# Editing a minibinder against the phosphatase KdsC

The target is 3-deoxy-D-manno-octulosonate 8-phosphate phosphatase KdsC, from Methanomicrobiales.

Target sequence: MLLMDFDGVITDNRVWVDENGREMVAANRSDSLGLSILRAKTGVELMVVSREVNPVVAARCKKMGIPYLQSVTDKASALKALFSDRKIDPATVIYMGNDTNDLPAFPVAGYAVAPADAHPEVKRHADMVLSYNGGHGAVRELCDFLLSRIK

Starting binder sequence: SSSSSSSREKEFFELVGPGKTPEEVREIVEDRVETLRETGYDVLEVRIIQEPGASALYGEGGYGLRLIFRVRLRQ

Computed backbone of the complex, before any changes:
């Protein structure tokens, strides 16, 4: 199972805000293709786990066909509940996060991954640090790396 | 990553995209080793593996490096 934060992982952690308070974010098409190929070739289960309440998370995940949990303020508790409810072995789970609110999830998952521009404390505790920034190919790089490990 | 022979041993990985000079790679390695030691690890081994074609992002003929830091928690 691959779990991902949304902001700063799938996006570059920026938001466009208009004068009416409407928010927009940019996602990366190469990431979407990478996730599609990974799922098709490996059958790996994908999920987004986000603190964000903005409907853009749901809209993007629905477009990609990826399940999501929004408004998650305690990522460690959410992951533990998910793993217990679905009988998922935590040792098989990869979690990708970029900021300090992701740190509680790292010891709960079997493997922690960070993009190149993640918070310094996040990179110190990640099992793997990628060479691309969030929203700028980090997810694609992870997908391609995982695919390269299978024959 | 591989299984360690000790319960306190583990491996940390860092990917390095194409276009880094050998000096730049050395600096990345040294910085990560220093950070791991400050975090409380003894660094047992550093390996550098060439990853040809590991990502479409690396471009034609491009390769990345996988830096492997085998460590032991100091206590």
């Amino acid at each position: 199972m691959l779990l991902m934060d949304f902001d700063g992982v799938i996006t570059d952690n920026r938001v466009w805000v208009d004068e009416n308070g409407r928010e927009m974010v940019a996602a990366n098409r190469s990431d979407s293709l990478g996730l599609s190929i990974l799922r098709a070739k490996t059958g790996v289960e994908l999920m987004v786990v986000s603190r964000e309440v903005n409907p853009v998370v749901a809209a993007r995940c629905k477009k990609m066909g990826i399940p999501y949990l929004q408004s998650v303020t305690d990522k460690a508790s959410a992951l533990k509940a998910l793993f217990s409810d679905r009988k998922i072995d935590p040792a098989t789970v990869i979690y990708m996060g970029n900021d300090t609110n992701d740190l509680p999830a790292f010891p709960v998952a079997g493997y922690a991954v960070a993009p190149a521009d993640a918070h310094p404390e996040v990179k110190r505790h990640a099992d793997m640090v990628l060479s691309y920034n969030g929203g700028h190919g980090a997810v694609r790089e992870l997908c391609d790396f995982l695919l390269s490990r299978i024959k | 990553s591989s299984s360690s022979s000790s319960s306190r041993e583990k491996e940390f990985f860092e990917l390095v995209g194409p276009g880094k000079t050998p000096e730049e790679v050395r600096e990345i390695v040294e910085d990560r080793v220093e950070t791991l030691r400050e975090t409380g690890y003894d660094v047992l081994e550093v390996r550098i593996i060439q990853e040809p074609g590991a990502s479409a992002l690396y471009g034609e003929g491009g390769y990345g490096l996988r830096l492997i830091f085998r460590v032991r928690l100091r206590q």

Every structure and outcome here comes from computational prediction, and none from measurement.

## What does Ala54Val/Tyr58Phe do?

Predicted binding is much weaker than for the starting design, our first reference, and the variant cannot be placed reliably on the target. In the binder's second helix, Ala54 only grazes the target, while Tyr58 rests on target Tyr132 and hydrogen-bonds to target Glu141. Phenylalanine lacks the hydroxyl for that bond, and valine suits helices poorly, so either edit could be responsible.

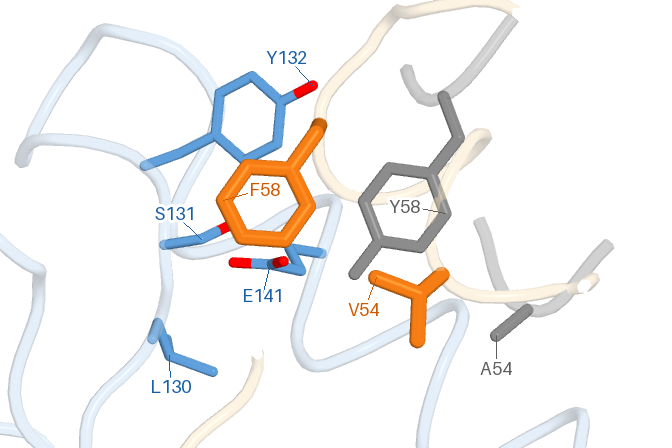
Tyr58Phe and Ala54Val are overlaid on the reference pose near target Tyr132 and Glu141, with old side chains gray, new ones orange and target residues blue. Here and below, any dashes link polar atoms that lie close in one sampled model; a bond that most other predictions lack is treated as absent in the text.

## How does Thr39Ile/Leu57Pro fare?

The pair is predicted to impair binding, leaving the binder's placement uncertain. Isoleucine cannot keep the hydrogen bond from Thr39, in the binder's first helix, to target Arg124. Proline replaces a second-helix leucine that lies against target Tyr132, Gly137, Arg140 and Glu141, and may also disturb its backbone hydrogen bond to Tyr132.

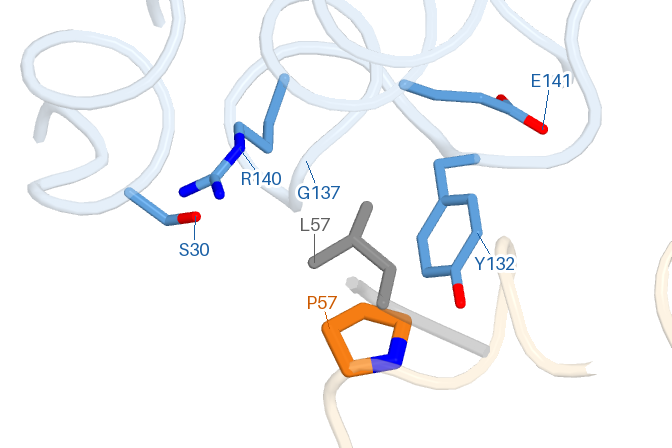
Leu57Pro is shown beside target Tyr132, Gly137, Arg140 and Glu141.

## What happens with Glu51Lys/Ala56Arg/Tyr58Gln?

The modelled interaction gets far weaker, with no dependable arrangement of the chains. Glu51, on the binder's second strand, forms a salt bridge with target Arg149, which lysine would probably repel. The other edits add bulk at Ala56, whose backbone bonds to target Asp144, and remove the ring resting on target Tyr132. Their separate effects are unknown.

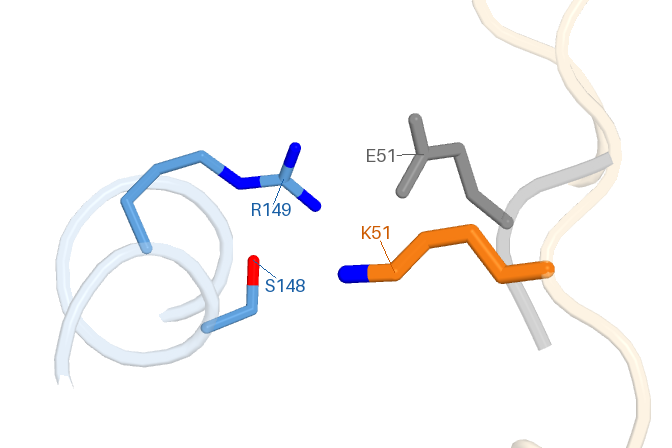
Glu51Lys is overlaid on the reference pose near target Ser148 and Arg149.

## What about Glu51Trp alone?

This edit is predicted to be very harmful, and no convincing complex emerges. Tryptophan gives up the salt bridge to target Arg149 and puts a large, neutral ring in its place. Lost attraction, crowding or both could explain the result.

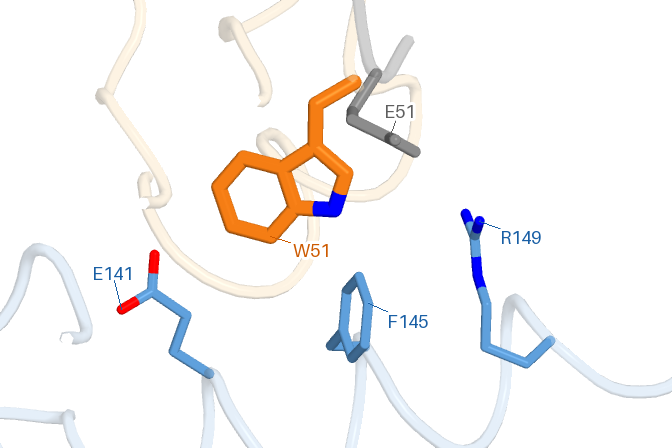
Glu51Trp is superimposed on the reference pose beside target Glu141, Phe145 and Arg149.

## What comes of Gly17Ala/Ile49Val?

Predicted binding is stronger, and this variant becomes the reference. Gly17, in a binder loop, only brushes target Ser131, whereas Ala17 makes a backbone hydrogen bond to it and leans on target Tyr132. Alanine may steady the loop while adding a little nonpolar surface. Binder position 49, on the second strand, has no consistent contact before or after, though an indirect contribution remains possible.

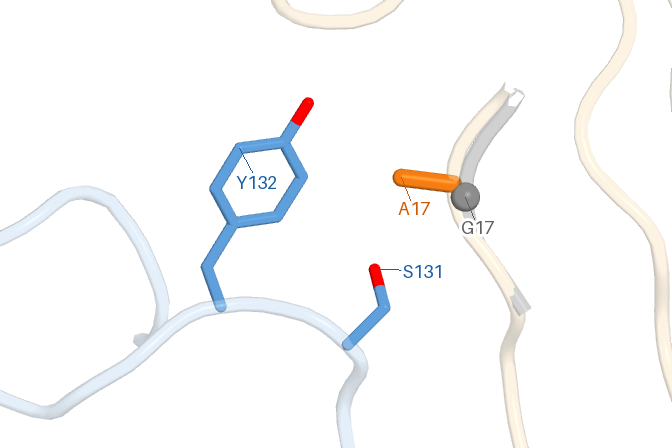
Gly17Ala appears next to target Ser131 and Tyr132.

## How does Glu38Leu/Ala54Ile/Tyr58Asp compare?

It is predicted to impair binding severely, and the binder finds no clear seat. Leucine removes the salt bridge between first-helix Glu38 and target Arg124. Aspartate replaces the binder's Tyr58 with a negative charge near target Glu141, and isoleucine puts a branched side chain into the second helix. Any of these could contribute.

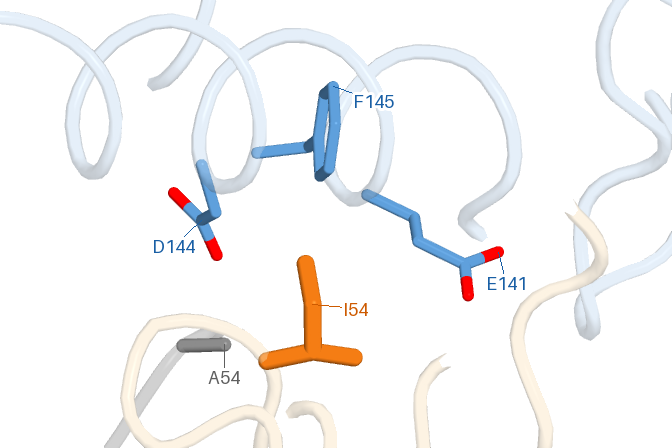
Ala54Ile is drawn with target Glu141, Asp144 and Phe145.

## What does Phe13Leu change?

The modelled interaction gets stronger, so Leu13 is carried forward. This residue sits on the binder's first strand, which pairs with the target backbone at Asp127 and Val129. Leucine keeps those hydrogen bonds and the packing against target Met128, and in this model also reaches target Phe145. A smaller, more flexible hydrophobic side chain may fit here more comfortably than a ring.

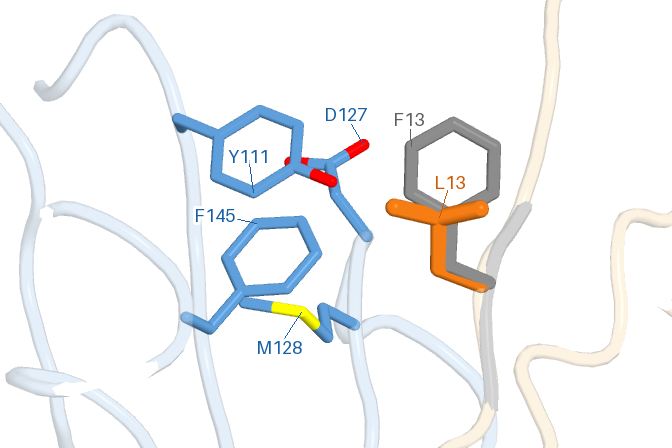
Phe13Leu is shown among target Tyr111, Asp127, Met128 and Phe145.

## Where does Leu15Tyr lead?

Predicted binding is far weaker, and the model offers no trustworthy placement. Leu15, on the same binder strand, nestles among target Met128, Leu130, Glu141 and Phe145 while its backbone bonds to target Val129. Tyrosine is probably too long and too polar for this largely hydrophobic hollow.

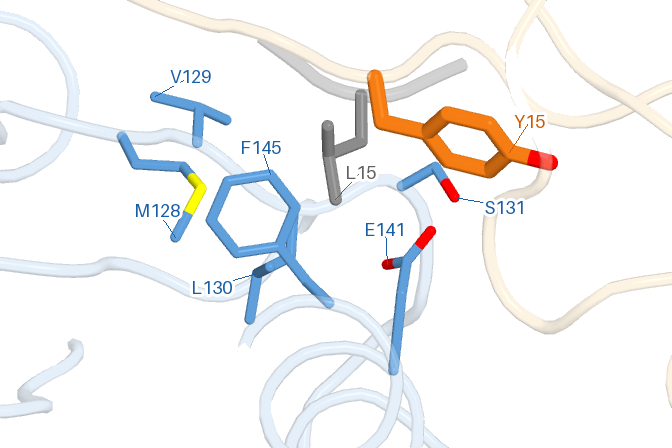
Leu15Tyr is overlaid on the reference pose among target Met128, Leu130, Glu141 and Phe145.

## What is the effect of Thr39Ile/Ser55Ala?

Together they are predicted to be very harmful, leaving the complex poorly defined. In the reference, Thr39 lies against target Arg124, and second-helix Ser55 touches and hydrogen-bonds to target Asp144. Losing the serine hydroxyl with nothing to compensate nearby may be costly, but this variant does not isolate it.

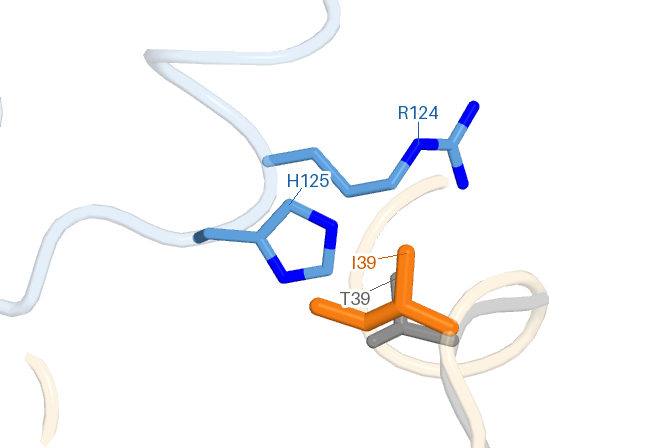
Thr39Ile is laid over the reference pose beside target Arg124 and His125.

## How does Glu14Asn turn out?

It is predicted to improve binding and joins the reference. Glu14, on the binder's first strand, packs against target Val129, while the shorter asparagine hardly reaches it. The contacts do not explain the gain.

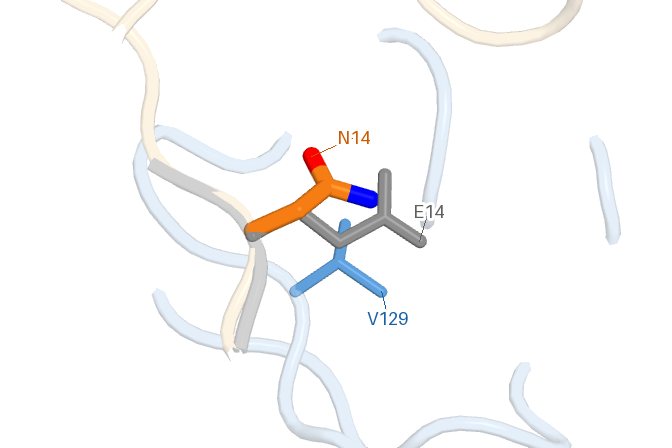
Glu14Asn is shown with target Val129.

## What follows from Leu13Ile/Glu38Ala?

The modelled interaction gets weaker. Ile13 preserves the strand pairing and the contact with target Met128, but Ala38 loses the salt bridge to target Arg124. Elsewhere, binder Ser55 and Ala56 let go of target Asp144, while binder Glu51 meets target Phe145. The missing salt bridge is a plausible cause, although isoleucine's shape may also matter.

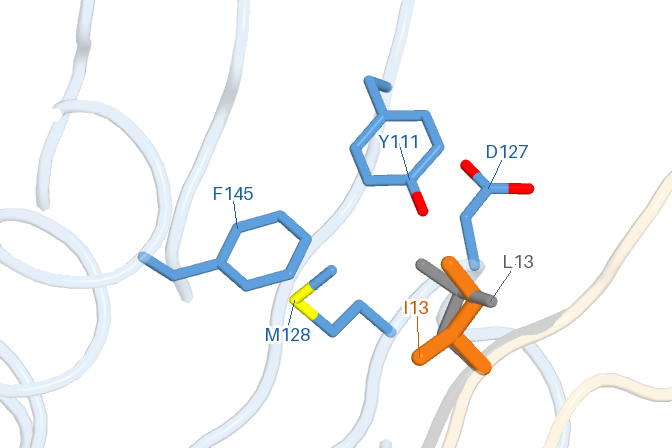
Leu13Ile appears among target Tyr111, Asp127, Met128 and Phe145.

## What does Asn14Arg/Arg32Tyr do?

Predicted binding is much weaker. Arg14 packs against target Val129, but replacing first-helix Arg32 removes a hydrogen bond to the backbone of target Ala126, which tyrosine merely skims. The binder also loses its Ala17 contacts and Glu38 salt bridge, while its Glu51 reaches target Phe145. Such scattered changes suggest a shift in seating that either edit could cause.

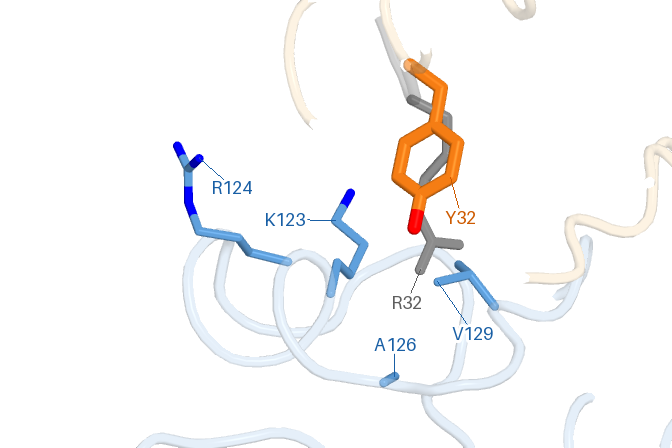
Arg32Tyr is drawn near target Lys123, Arg124, Ala126 and Val129.

## How does Phe12Leu fare?

The edit is predicted to impair binding greatly. On the binder's first strand, Phe12 covers target Ala126 and Asp127, whereas leucine reaches only Asp127. The backbone bond from binder Ala56 to target Asp144 also disappears. A broad, flat ring seems to suit this target loop, even though the same substitution helps at the neighboring binder position.

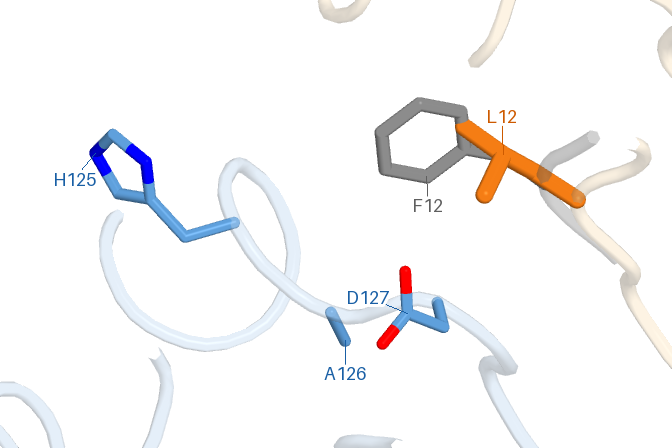
Phe12Leu is shown against target His125, Ala126 and Asp127.

## What happens with Leu15Val/Leu57Trp?

The modelled interaction gets much weaker. Val15 keeps its backbone bond and touches target Leu130 and Ser131, but no longer reaches target Met128, Glu141 or Phe145. Trp57 picks up target Ser30 while losing target Glu141 and the backbone bond to target Tyr132. The binder's Ala17 contacts and Ala56 hydrogen bond go too. An underfilled hollow and an oversized helix residue could both contribute.

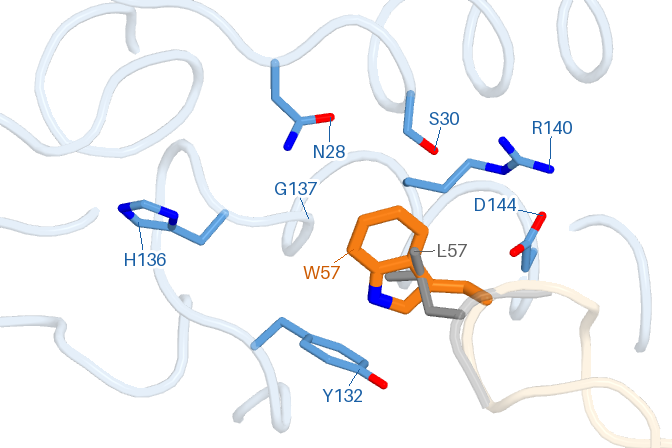
Leu57Trp appears with target Ser30, Tyr132, Gly137 and Arg140.

## What about Thr39Ile/Ala54Leu?

This pair is predicted to be helpful, and both edits enter the reference. Ile39 extends its packing from target Arg124 to His125. Leu54 settles onto target Asp144 and Phe145, which alanine scarcely reached, and binder Asn14 and Glu51 gain packing on target Val129 and Phe145, respectively.

The added coverage apparently outweighs losing the binder's Ala17 contacts and Ser55 hydrogen bond. Leucine suits a helix better than the valine and isoleucine tried at position 54, though none was tested alone. Thr39Ile also appeared in two weaker variants, a reminder that a combination says little about each member.

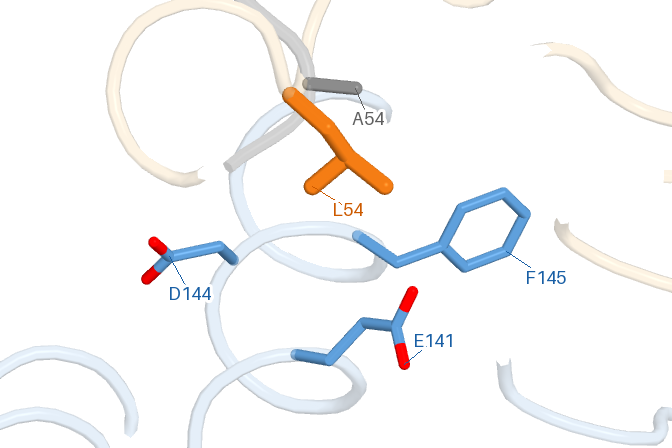
Ala54Leu is shown beside target Glu141, Asp144 and Phe145.

## What does Leu57Pro do by itself?

Predicted binding is weaker. Leu57 rests on target Tyr132 and Glu141, while proline makes no lasting contact. Binder Ala17 regains its contacts, but binder Asn14 and Leu54 lose their packing. Proline is shorter and restricts the backbone, so it may both remove useful surface and distort the second helix.

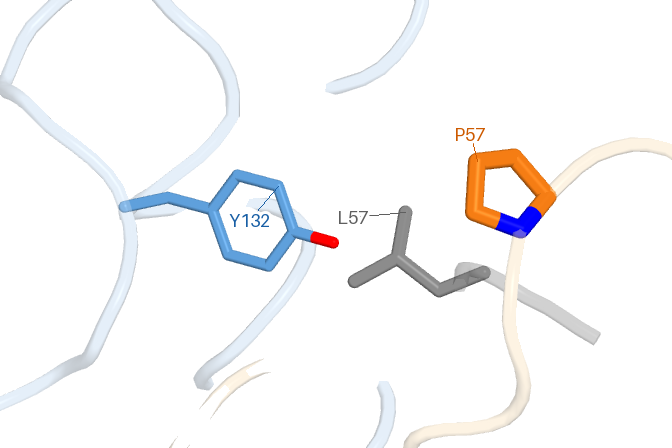
Leu57Pro is shown near target Tyr132, with the old binder laid onto the new pose.

## How does Thr35Ser/Gly53Phe/Ser55Ala compare?

The modelled interaction gets stronger, and all three edits are kept. Gly53, in the binder's second helix, only grazes target Ser148, but phenylalanine spreads across target Asp144, Phe145 and Ser148. Binder Leu54 shifts from target Asp144 to Glu141, and binder Tyr58 bonds to target Ser131, while the binder's Asn14 and Glu51 lose packing.

First-helix Ser35 still touches target Arg124, and Ser55 had already lost its hydrogen bond, perhaps making alanine easier to accept now. The new ring is the likeliest contributor, but its effect is not isolated.

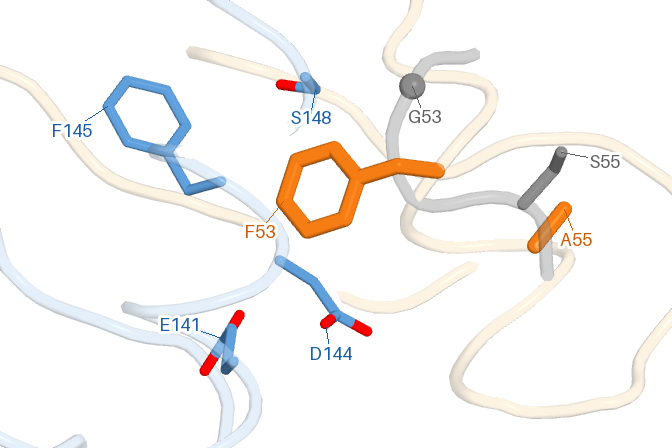
Gly53Phe and Ser55Ala are drawn with target Glu141, Asp144, Phe145 and Ser148.

## What comes of Asn14Ile?

It is predicted to be harmless, with binding about the same, so the reference keeps Asn14. Both side chains only brush target Val129, leaving isoleucine little apparent chance to use its hydrophobic surface. Target Arg124 trades its contact with binder Ser35 for packing and a backbone hydrogen bond with binder Arg32.

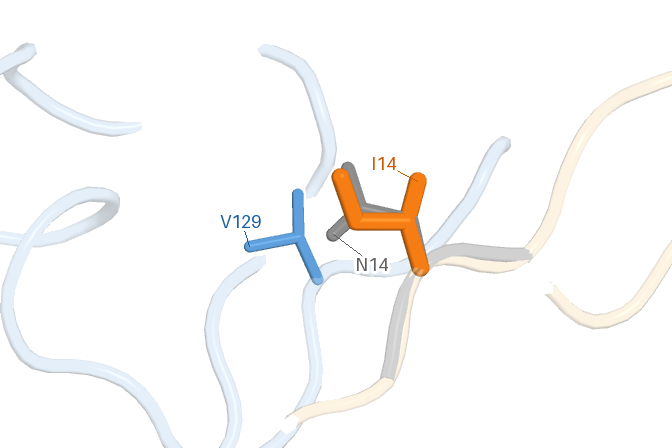
Asn14Ile appears beside target Val129.

## What is the effect of Glu11Leu/Arg66Val?

The pair is predicted to impair binding. On the binder's first strand, position 11 hardly touches target Asp127 either way. On its third strand, Val66 removes a positive charge close to target Arg149, which looks attractive, but only skims that residue and target Phe145. Binder Leu54 and Leu57 lose packing on target Glu141 and Tyr132, respectively, while Leu57 reaches target Asp144 and binder Tyr58 bonds to target Glu141. These mixed changes give no clear explanation.

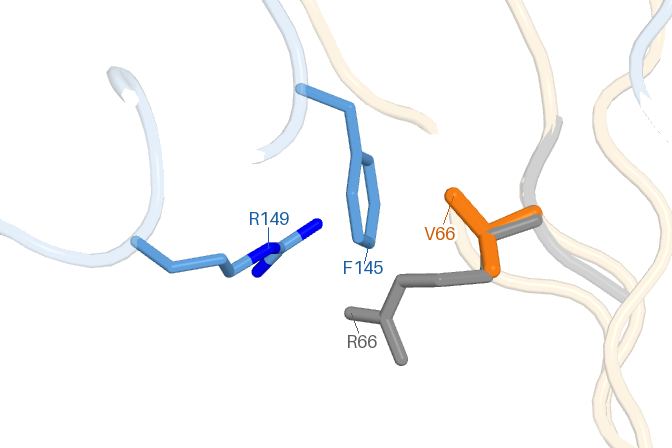
Arg66Val is shown near target Phe145 and Arg149.

## The resulting design and what this target wants

The best design overall is the Thr35Ser/Gly53Phe/Ser55Ala variant, which also inherits Phe13Leu/Glu14Asn/Gly17Ala/Thr39Ile/Ile49Val/Ala54Leu. Its predicted binding is far stronger than the starting design's, and its interface is modelled with confidence.

Final binder sequence: SSSSSSSREKEFLNLVAPGKTPEEVREIVEDRVESLREIGYDVLEVRIVQEPFLAALYGEGGYGLRLIFRVRLRQ

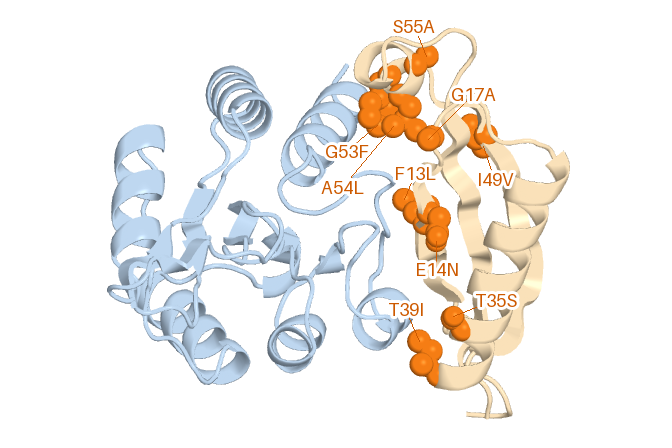
The final complex shows the target in pale blue and the binder in pale orange, with side chains that differ from the start as orange spheres.

The predictions favor a binder strand paired with the backbone of target Asp127 and Val129, carrying hydrophobic side chains of closely matched size. That means an aromatic ring at position 12 over the target loop, leucine at 13 against target Met128, and leucine at 15 among target Met128, Leu130 and Phe145. At binder position 14, neutral asparagine is preferred to glutamate, and isoleucine does about as well.

Along the binder's second helix, they favor broad packing: Phe53 over target Phe145, Leu54 against target Glu141, and Leu57 and Tyr58 around target Tyr132. On its first helix, Ile39 covers target Arg124 and His125, and Arg32 bonds to the target backbone. Opposite charges complete the interface, pairing binder Lys10, Glu38 and Glu51 with target Asp127, Arg124 and Arg149, respectively. Within this group, only positions 51 and 57 were edited alone, and Lys10 was never varied.

The clearest things the predictions advise against in the binder are leucine at 12, tyrosine at 15, tryptophan at 51 and proline at 57. More tentatively, since the evidence comes from combined edits, they discourage shrinking Leu15 or giving up Arg32, Glu38 or Tyr58.